The binder covers a stretch of beta strands on the energy transducer TonB from Mucilaginibacter, along with loops near both ends of the target chain. It is an 89-residue minibinder that meets this surface with two helices.

Target sequence: MKYLLIIICAFTYTSAKAQTDTLTAADTAVYIAVQQPVEFPGGPEKLKTTVAKMVRYPADAREKRIQGKVIVSFIVEKDGKLTHLKILQHLSDDTDAEALRVVGNLPKWKPGVQSGKVIRQEWTVAVPFYLGEFKMF

Starting binder sequence: SEKLKRLKRQRKEVEIKYKLAEIQYKLEYKELTKEFQEKYAKASPSEREKAIEEFRKEYKEMFLKYEAILFHLEMSYQRLTKEIKEAEQ

Here is the predicted structure of the unmutated complex.
């Protein structure tokens, strides 16, 4: 179905006058799904490998054999910078801090586009912590 | 050996479950998105913020569910790979 981009959140108000009322927060609005969503440079597989290379397993977490995924949400700004990083799923204090460091140091993303306009979009990634080498297939 | 054959069969089963979980995630995301679009289109302006909040919550729950499933399968695959390597020695 071609509606996967959830363009309804802002798209129905394309007229300038109606958009002024519904878009008084347009420059600051954060979209949850759009026609053209944010994209990490190189795509989702490049994101996974980039995150895996950047993670420095915290010594305390390794000693305690803590494994899991830290789930981080953020806003991809109109210029592709990531802001408003938030932990959605914790693992441990040290792994959470490392996940925030990793996500905060990702290169600029391609921003989302709605009705021909670059917008701010909410996004979520998983940062995995494995003690052994992780590569399936 | 029979042990090695069993381990390799088990690892293949984990691989298949992983691929099926990825497909299921895509299907559930598509359905969740479709339901949101329909609800948002029917919602009054005052109800649209609630529809957005509900979608965000449901999306978060779905995302966390599948990441947990995938993580469990990843750990199983890694464990079986280690056991296979040891059995080949």
């Amino acid at each position: 179905m071609k509606y996967l981009l959830i363009i309804i959140c802002a798209f129905t108000y394309t007229s300038a006058k109606a958009q002024t009322d519904t878009l008084t927060a347009a420059d600051t609005a954060v979209y949850i799904a759009v026609q053209q969503p944010v994209e990490f440079p190189g795509g989702p597989e490049k994101l996974k490998t980039t995150v895996a290379k950047m993670v420095r397993y915290p010594a305390d977490a390794r000693e305690k054999r803590i494994q899991g995924k830290v789930i981080v949400s953020f806003i991809v700004e109109k210029d592709g910078k990531l802001t408003h990083l938030k932990i959605l799923q914790h693992l441990s204090d040290d792994t959470d801090a490392e996940a925030l460091r990793v996500v905060g140091n990702l290169p600029k993303w391609k921003p989302g586009v709605q009705s021909g306009k670059v917008i701010r979009q909410e996004w979520t990634v998983a940062v995995p912590f494995y003690l052994g080498e992780f590569k399936m297939f | 050996s029979e042990k090695l054959k069993r381990l390799k069969r088990q690892r293949k089963e984990v691989e298949i479950k992983y691929k099926l979980a990825e497909i299921q995630y895509k299907l559930e995301y598509k359905e969740l998105t479709k339901e949101f679009q329909e609800k948002y289109a029917k919602a009054s302006p005052s109800e649209r913020e609630k529809a957005i909040e509900e979608f965000r919550k449901e999306y978060k729950e779905m995302f966390l569910k599948y990441e947990a499933i995938l993580f469990h399968l990843e750990m199983s695959y890694q464990r079986l790979t280690k056991e296979i390597k040891e059995a080949e020695q």

At the start, helix 2 lies across the target's strands, including Lys69, Ile71 and Thr124, and reaches its loop at Tyr130, while helix 1 touches target Cys9 and Phe137. All structures and binding effects here are computed predictions, not experimental measurements. Each variant is made from, and compared with, the incumbent, meaning the best design so far. Mutations are always in the binder.

## Variant 1: Glu74Phe

Which bin fits Glu74Phe: stronger binder, weaker binder, or no change?

Result: Predicted weaker binder, so it is dropped. On helix 2, Glu74 forms a salt bridge with target Lys69, hydrogen-bonds to target Tyr130 and rests against that ring and target Phe134. Phenylalanine holds no lasting contact and the binder docks differently, suggesting that the bulky ring fits poorly here.

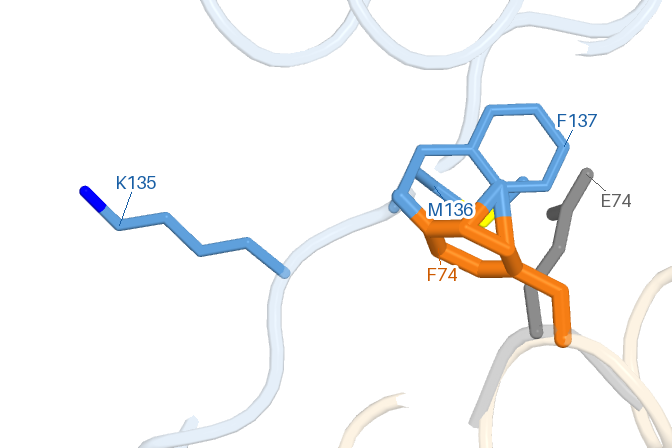
Glu74Phe with the old binder laid onto the new pose, showing the old side chain in gray, the new in orange, and target Lys135, Met136 and Phe137 in blue. Each close-up shows one of several predicted models, with close polar atoms joined by dashes; only those that persist from model to model count as bonds in the text.

## Variant 2: Lys60His

Should Lys60His go into the affinity-maturation round?

Result: Yes; it is predicted to boost binding and joins the incumbent. Lys60, on helix 2, only grazes target Leu88. Histidine packs against that leucine and hydrogen-bonds to target Glu122, so its compact polar ring may suit this mixed patch. Binder Ile52 also gains contact with target Ile7 and Ile8.

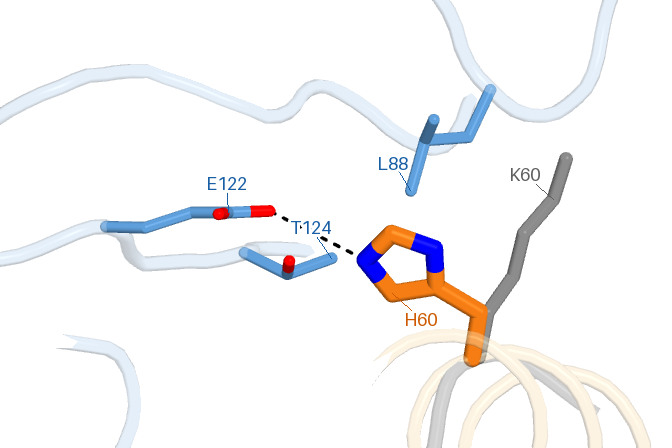
Lys60His with target Leu88, Glu122 and Thr124.

## Variant 3: Tyr18Ile

Is Tyr18Ile a gain-of-affinity substitution?

Result: No, predicted affinity falls sharply, and Tyr18 stays. This helix 1 tyrosine lies against target Met136 and Phe137. Isoleucine finds no steady partner and the binding position changes, perhaps because the shorter side chain cannot reach the target's tail.

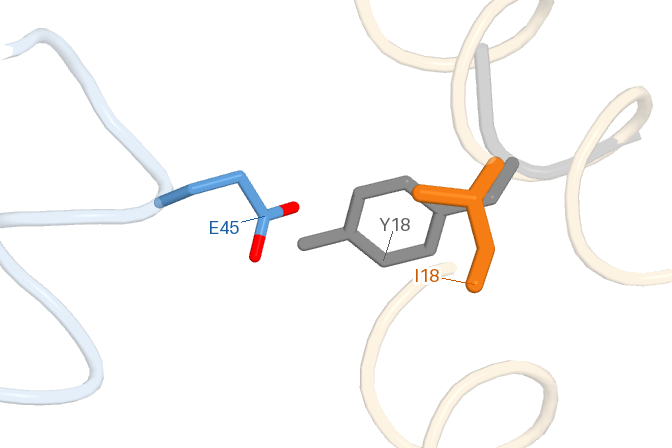
Tyr18Ile with target Glu45, the old binder overlaid on the new pose.

## Variant 4: Glu22Arg, Phe63Leu, Glu74Lys

What happens to binding if we go with Glu22Arg, Phe63Leu and Glu74Lys?

Result: Predicted binding gets much weaker, and the set is dropped. In the incumbent, Glu22 on helix 1 pairs with target Lys48, Glu74 pairs with target Lys69, and Phe63 on helix 2 covers target Ile71, Thr124 and Val125. The variant cannot be placed reliably. Charge repulsion and lost packing are both plausible causes.

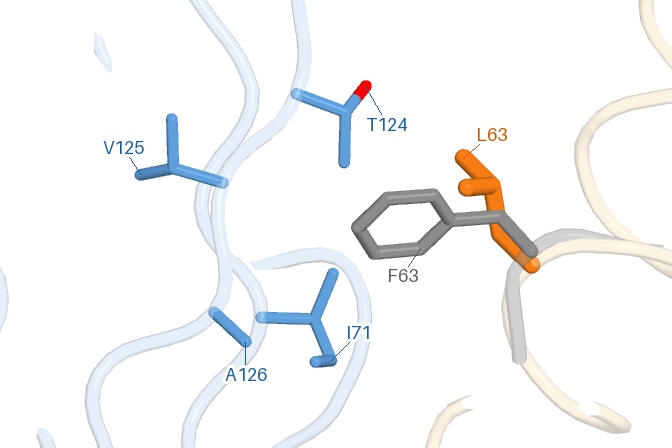
Phe63Leu with target Ile71, Thr124 and Val125, the variant overlaid on the earlier pose.

## Variant 5: Tyr59Phe

How would you characterise the binding outcome of Tyr59Phe?

Result: Greatly impaired binding is predicted, so Tyr59 stays. This helix 2 residue only brushes target Thr124, whereas phenylalanine leans on target Trp123. The binder shifts, and its losses include the His60 hydrogen bond to target Glu122. Tyrosine's own contacts do not explain why removing a hydroxyl costs so much.

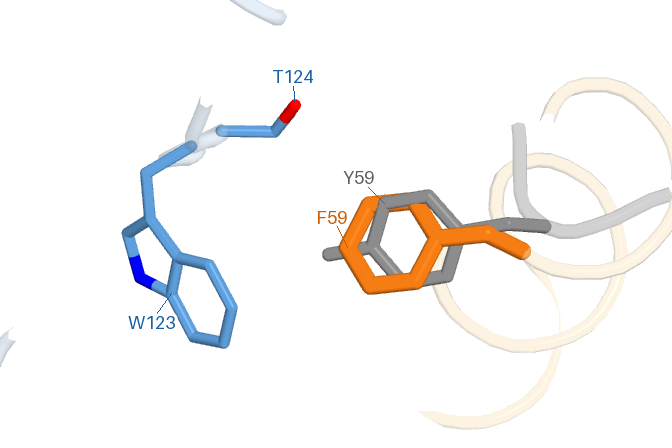
Tyr59Phe with target Trp123 and Thr124.

## Variant 6: Gln37Leu, Leu70Phe, Gln78Arg

Do Gln37Leu, Leu70Phe and Gln78Arg together improve, impair, or maintain binding?

Result: They are expected to impair it greatly, and none is kept. On helix 1, position 37 loses its contact with target Leu4. On helix 2, position 70 grazes target Lys48 instead of Lys69, and Arg78 keeps glutamine's hydrogen bond to the target backbone at Glu133 but not at Gly132. The binder shifts, separating Glu22 from target Lys48. No single mutation can be blamed.

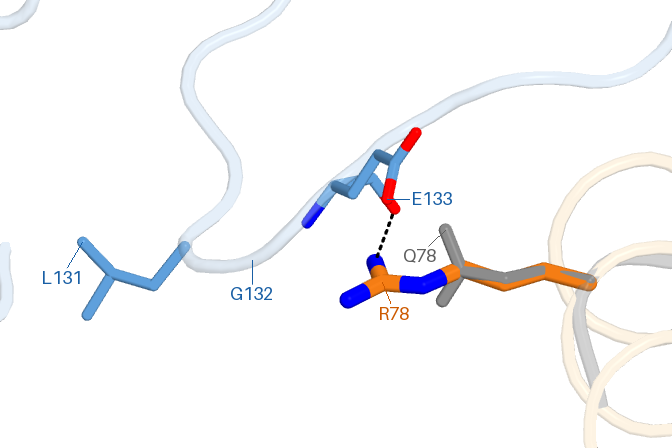
Gln78Arg with target Leu131, Gly132 and Glu133, the old binder overlaid on the new pose.

## Variant 7: Phe63Asp, Leu64Arg, Leu70Met

Where does the combination of Phe63Asp, Leu64Arg and Leu70Met belong: stronger binder, weaker binder, or no change?

Result: A much weaker predicted binder, which is discarded. Phe63 and Leu64 both cover target Ile71, Leu64 also meets target Gln89, and Leu70 is marginal. No dependable complex emerges for the variant. Burying charges on a largely nonpolar patch is a likely cost, though it is not tested separately.

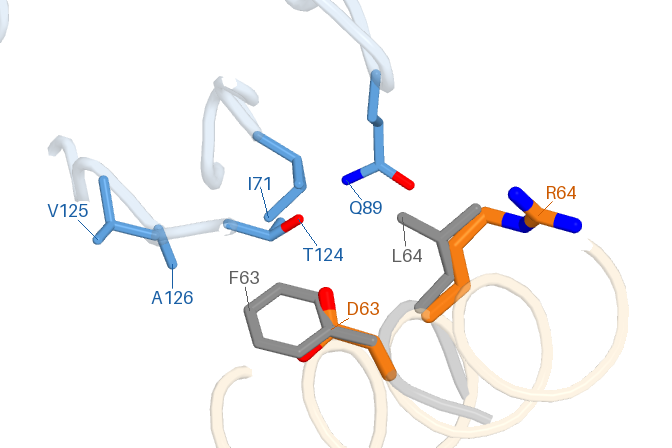
Phe63Asp and Leu64Arg with target Ile71, Gln89 and Thr124, the variant overlaid on the earlier pose.

## Variant 8: Ile52Gln

Does Ile52Gln belong in the affinity-maturation round?

Result: Optional; predicted binding is about the same, and the incumbent keeps Ile52. This helix 2 position trades target Ile7 and Ile8 for target Ile32, so one loop contact may compensate for another.

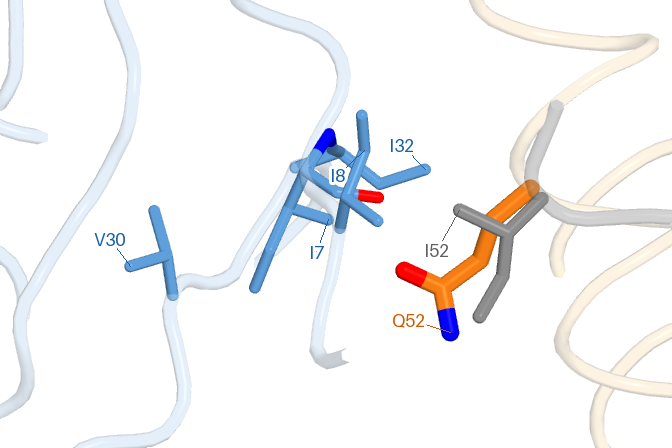
Ile52Gln with target Ile7, Ile8, Val30 and Ile32.

## Variant 9: Glu15Arg, Thr33Ser, Gln78Arg

Do Glu15Arg, Thr33Ser and Gln78Arg bring a gain of affinity?

Result: No, modelled affinity drops steeply, and the set is rejected. On helix 1, position 15 lets go of target Phe137, while Ser33 hydrogen-bonds to the backbone of target Val34, replacing threonine's faint contacts. Position 78 moves its backbone bonding from target Gly132 and Glu133 to Met136. Both variants containing Gln78Arg shift and lose the Glu22 salt bridge to target Lys48, but neither isolates the arginine.

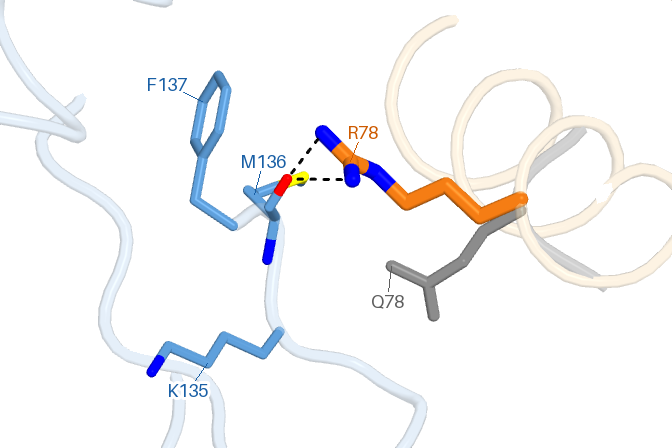
Gln78Arg with target Lys135, Met136 and Phe137, the old binder overlaid on the new pose.

## Variant 10: Phe63Met

What happens to binding with Phe63Met?

Result: It gets much weaker in the prediction, so Phe63 stays. Methionine still reaches target Ile71 and Thr124 but loses target Val125, and the binder shifts. A flat, rigid ring probably covers these strands better than a flexible chain.

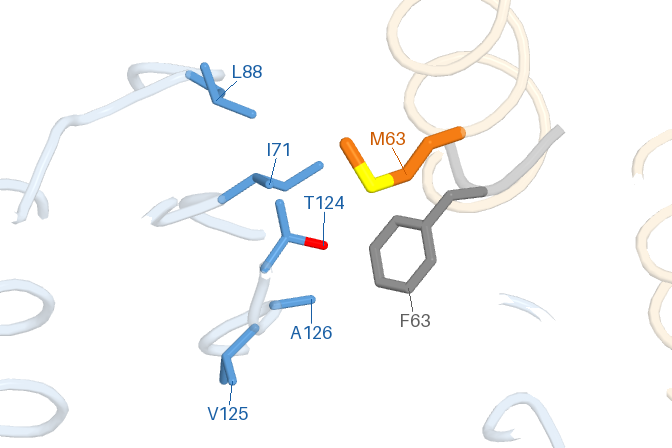
Phe63Met with target Ile71, Thr124, Val125 and Ala126.

## Variant 11: Phe71Leu

What is the binding outcome of Phe71Leu?

Result: Severely impaired binding is predicted, and Phe71 remains. Its ring extends from helix 2 onto target Gln67, Gly68, Lys69 and Tyr130. With leucine, the binder's placement becomes uncertain. Glycine leaves the backbone exposed, and leucine may be too small to cover that surface while reaching the tyrosine.

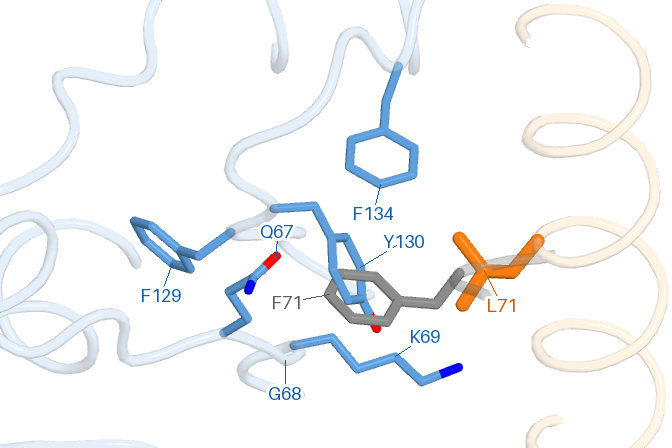
Phe71Leu with target Gln67, Gly68, Lys69 and Tyr130.

## Variant 12: Glu15Val

Would you estimate that Glu15Val improves, impairs, or maintains binding?

Result: It is expected to maintain binding and is not adopted. Valine keeps the contact with target Phe137 and adds target Met136. Elsewhere, Tyr18 gains a hydrogen bond to target Lys48, but His60 loses its bond to target Glu122 and Glu22 nears the like-charged target Glu45. Gains and losses may cancel.

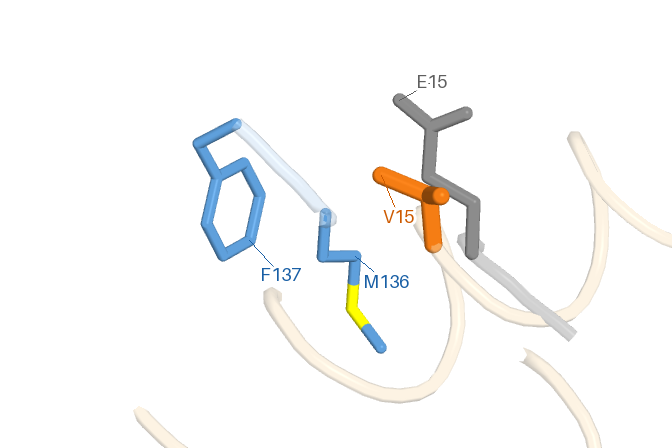
Glu15Val with target Met136 and Phe137.

## Variant 13: Glu74Asn

Does Glu74Asn sort as a stronger binder, a weaker binder, or no change?

Result: A far weaker binder by prediction, so Glu74 stays. Glutamate engages target Lys69, Tyr130 and Phe134, whereas the asparagine variant has no trustworthy docking position. Short, neutral and polar, asparagine may give up the salt bridge without offering useful packing in return.

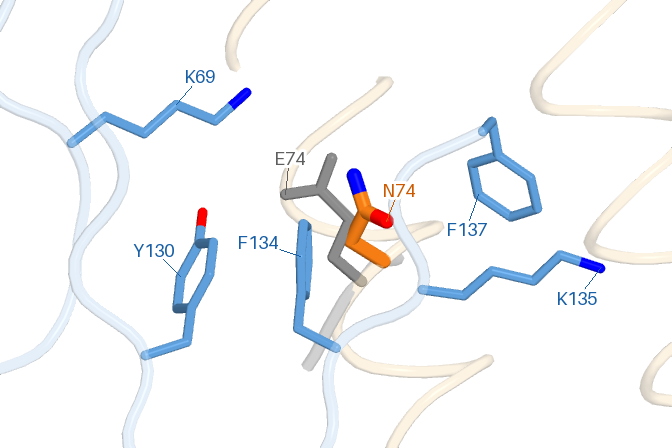
Glu74Asn with target Lys69, Tyr130 and Phe134.

## Variant 14: Phe63His, Phe71Thr, Glu74Tyr

Should Phe63His, Phe71Thr and Glu74Tyr go forward into affinity maturation?

Result: No; they are predicted to undermine binding severely. The original side chains span the target from Ile71 and Val125 to Lys69 and Tyr130, and replacing them leaves no reliable complex. This agrees with earlier single mutations at these positions, though each one's share is unknown.

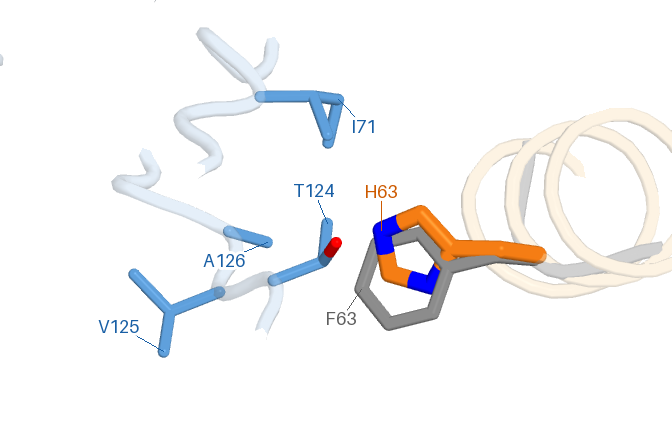
Phe63His with target Ile71, Thr124 and Val125, the variant overlaid on the earlier pose.

## Variant 15: Glu15Arg, Gln37Met, Ile52Lys

Are Glu15Arg, Gln37Met and Ile52Lys a gain-of-affinity combination?

Result: No, they reduce predicted affinity and are dropped. Position 15 still touches target Phe137, position 37 moves from target Leu4 to Val34 and Gln35, and position 52 moves from target Ile7 and Ile8 to Ile32. As the binder shifts, His60 loses its bond to target Glu122 and Glu67 leaves target Ile71, which may outweigh the new contacts.

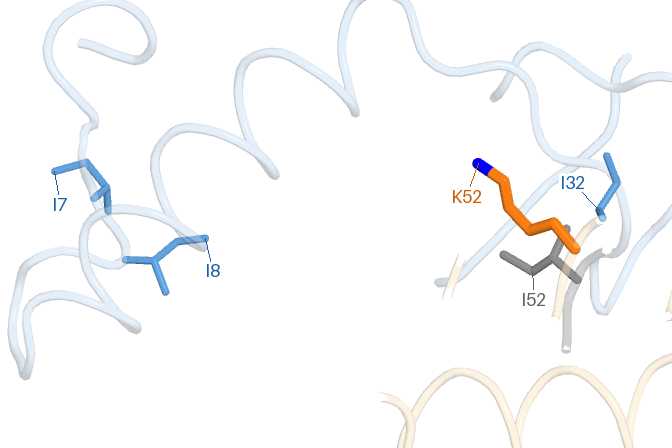
Ile52Lys with target Ile7, Ile8 and Ile32.

## Variant 16: Gln78Ile

What happens to binding if we go with Gln78Ile?

Result: Predicted binding improves, and Ile78 joins His60 in the incumbent. Glutamine hydrogen-bonds to the backbone of target Gly132 and Glu133. Isoleucine instead nestles against both residues and target Tyr130 and Phe134. The binder shifts, bringing Tyr18 onto target Phe134 and Phe36 onto target Ile32. Broader nonpolar packing appears to repay the lost hydrogen bonds.

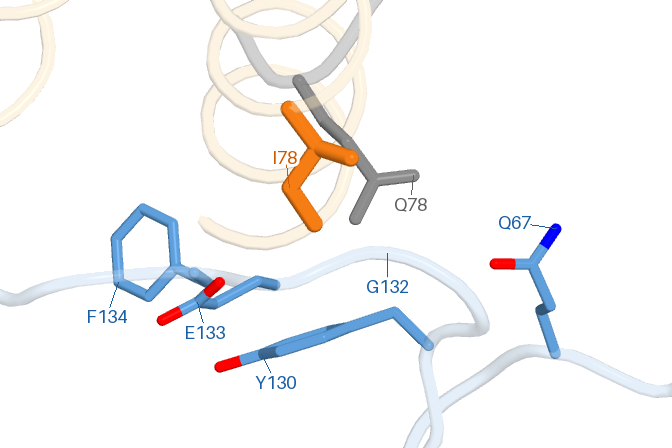
Gln78Ile with target Tyr130, Gly132, Glu133 and Phe134.

## Variant 17: Lys12Glu, Ile52Gln, Leu64Phe

How would you characterise binding after Lys12Glu, Ile52Gln and Leu64Phe?

Result: Improved binding is predicted, and all three enter the incumbent. Position 12, on helix 1, has no lasting target contact before or after. Ile52 only skims target Ile32, whereas Gln52 packs against it and hydrogen-bonds to its backbone. Position 64 keeps target Ile71 and exchanges target Gln89 for the nonpolar Leu88. Binder Gln37 also gains hydrogen bonds to target Ala33 and Gln114. Credit cannot be divided, and Ile52Gln alone was neutral in an earlier incumbent.

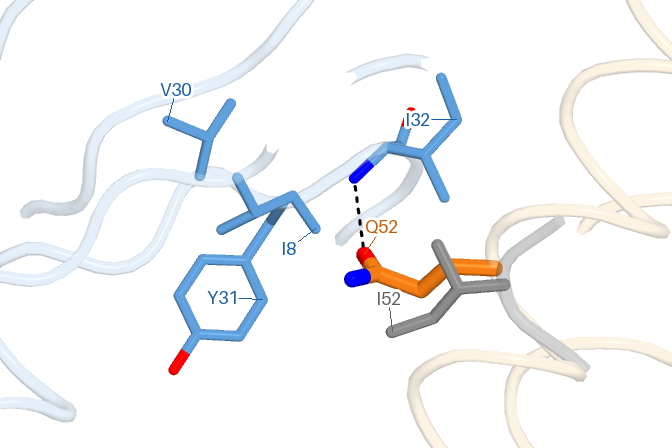
Ile52Gln with target Val30, Tyr31 and Ile32.

## Variant 18: Glu74Ile

Is Glu74Ile likely to improve, impair, or maintain binding?

Result: It is expected to maintain binding, and the incumbent keeps Glu74. Isoleucine loses the salt bridge to target Lys69 and the hydrogen bond to target Tyr130, yet still lies against that tyrosine and target Phe134. Binder Met75 also gains target Gln67. In this background, packing seems able to replace the polar bonds.

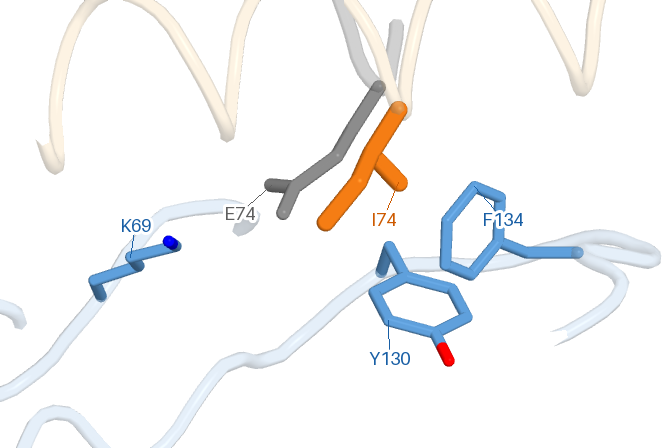
Glu74Ile with target Lys69, Tyr130 and Phe134.

## The overall best design

Variant 17 is the best design, carrying Lys12Glu, Ile52Gln, Lys60His, Leu64Phe and Gln78Ile. It is predicted to bind far better than the start, and its interface is modelled with confidence.

Final binder sequence: SEKLKRLKRQREEVEIKYKLAEIQYKLEYKELTKEFQEKYAKASPSEREKAQEEFRKEYHEMFFKYEAILFHLEMSYIRLTKEIKEAEQ

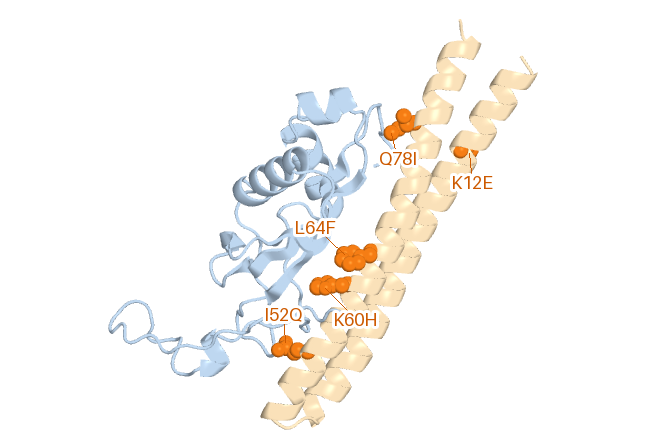
The whole final complex, with the target pale blue, the binder pale orange and side chains that differ from the start as orange spheres.

## What this target wants

The predictions favor an aromatic core on helix 2, with Phe63 over target Ile71, Thr124 and Val125, and Phe71 over target Gly68, Lys69 and Tyr130. Beside it, they favor histidine at 60 against target Leu88 and isoleucine at 78 against the target loop from Tyr130 to Phe134. Position 74 suits glutamate or, in the final background, isoleucine, both of which touch that loop's rings. Gln52 and Phe64 are favored only as part of a group.

Tyr18 and Tyr59 are worth keeping, and the best design also retains salt bridges from Glu22 and Glu67 to target Lys48 and Lys69, respectively. Positions 15 and 52 tolerate some change.

The predictions disfavor replacing the rings at 18, 63 or 71 with aliphatic chains, removing the Tyr59 hydroxyl, and placing asparagine or phenylalanine at 74. Combined mutations also caution, less firmly, against charges over target Ile71, positive residues facing the target's lysines, and arginine at 78.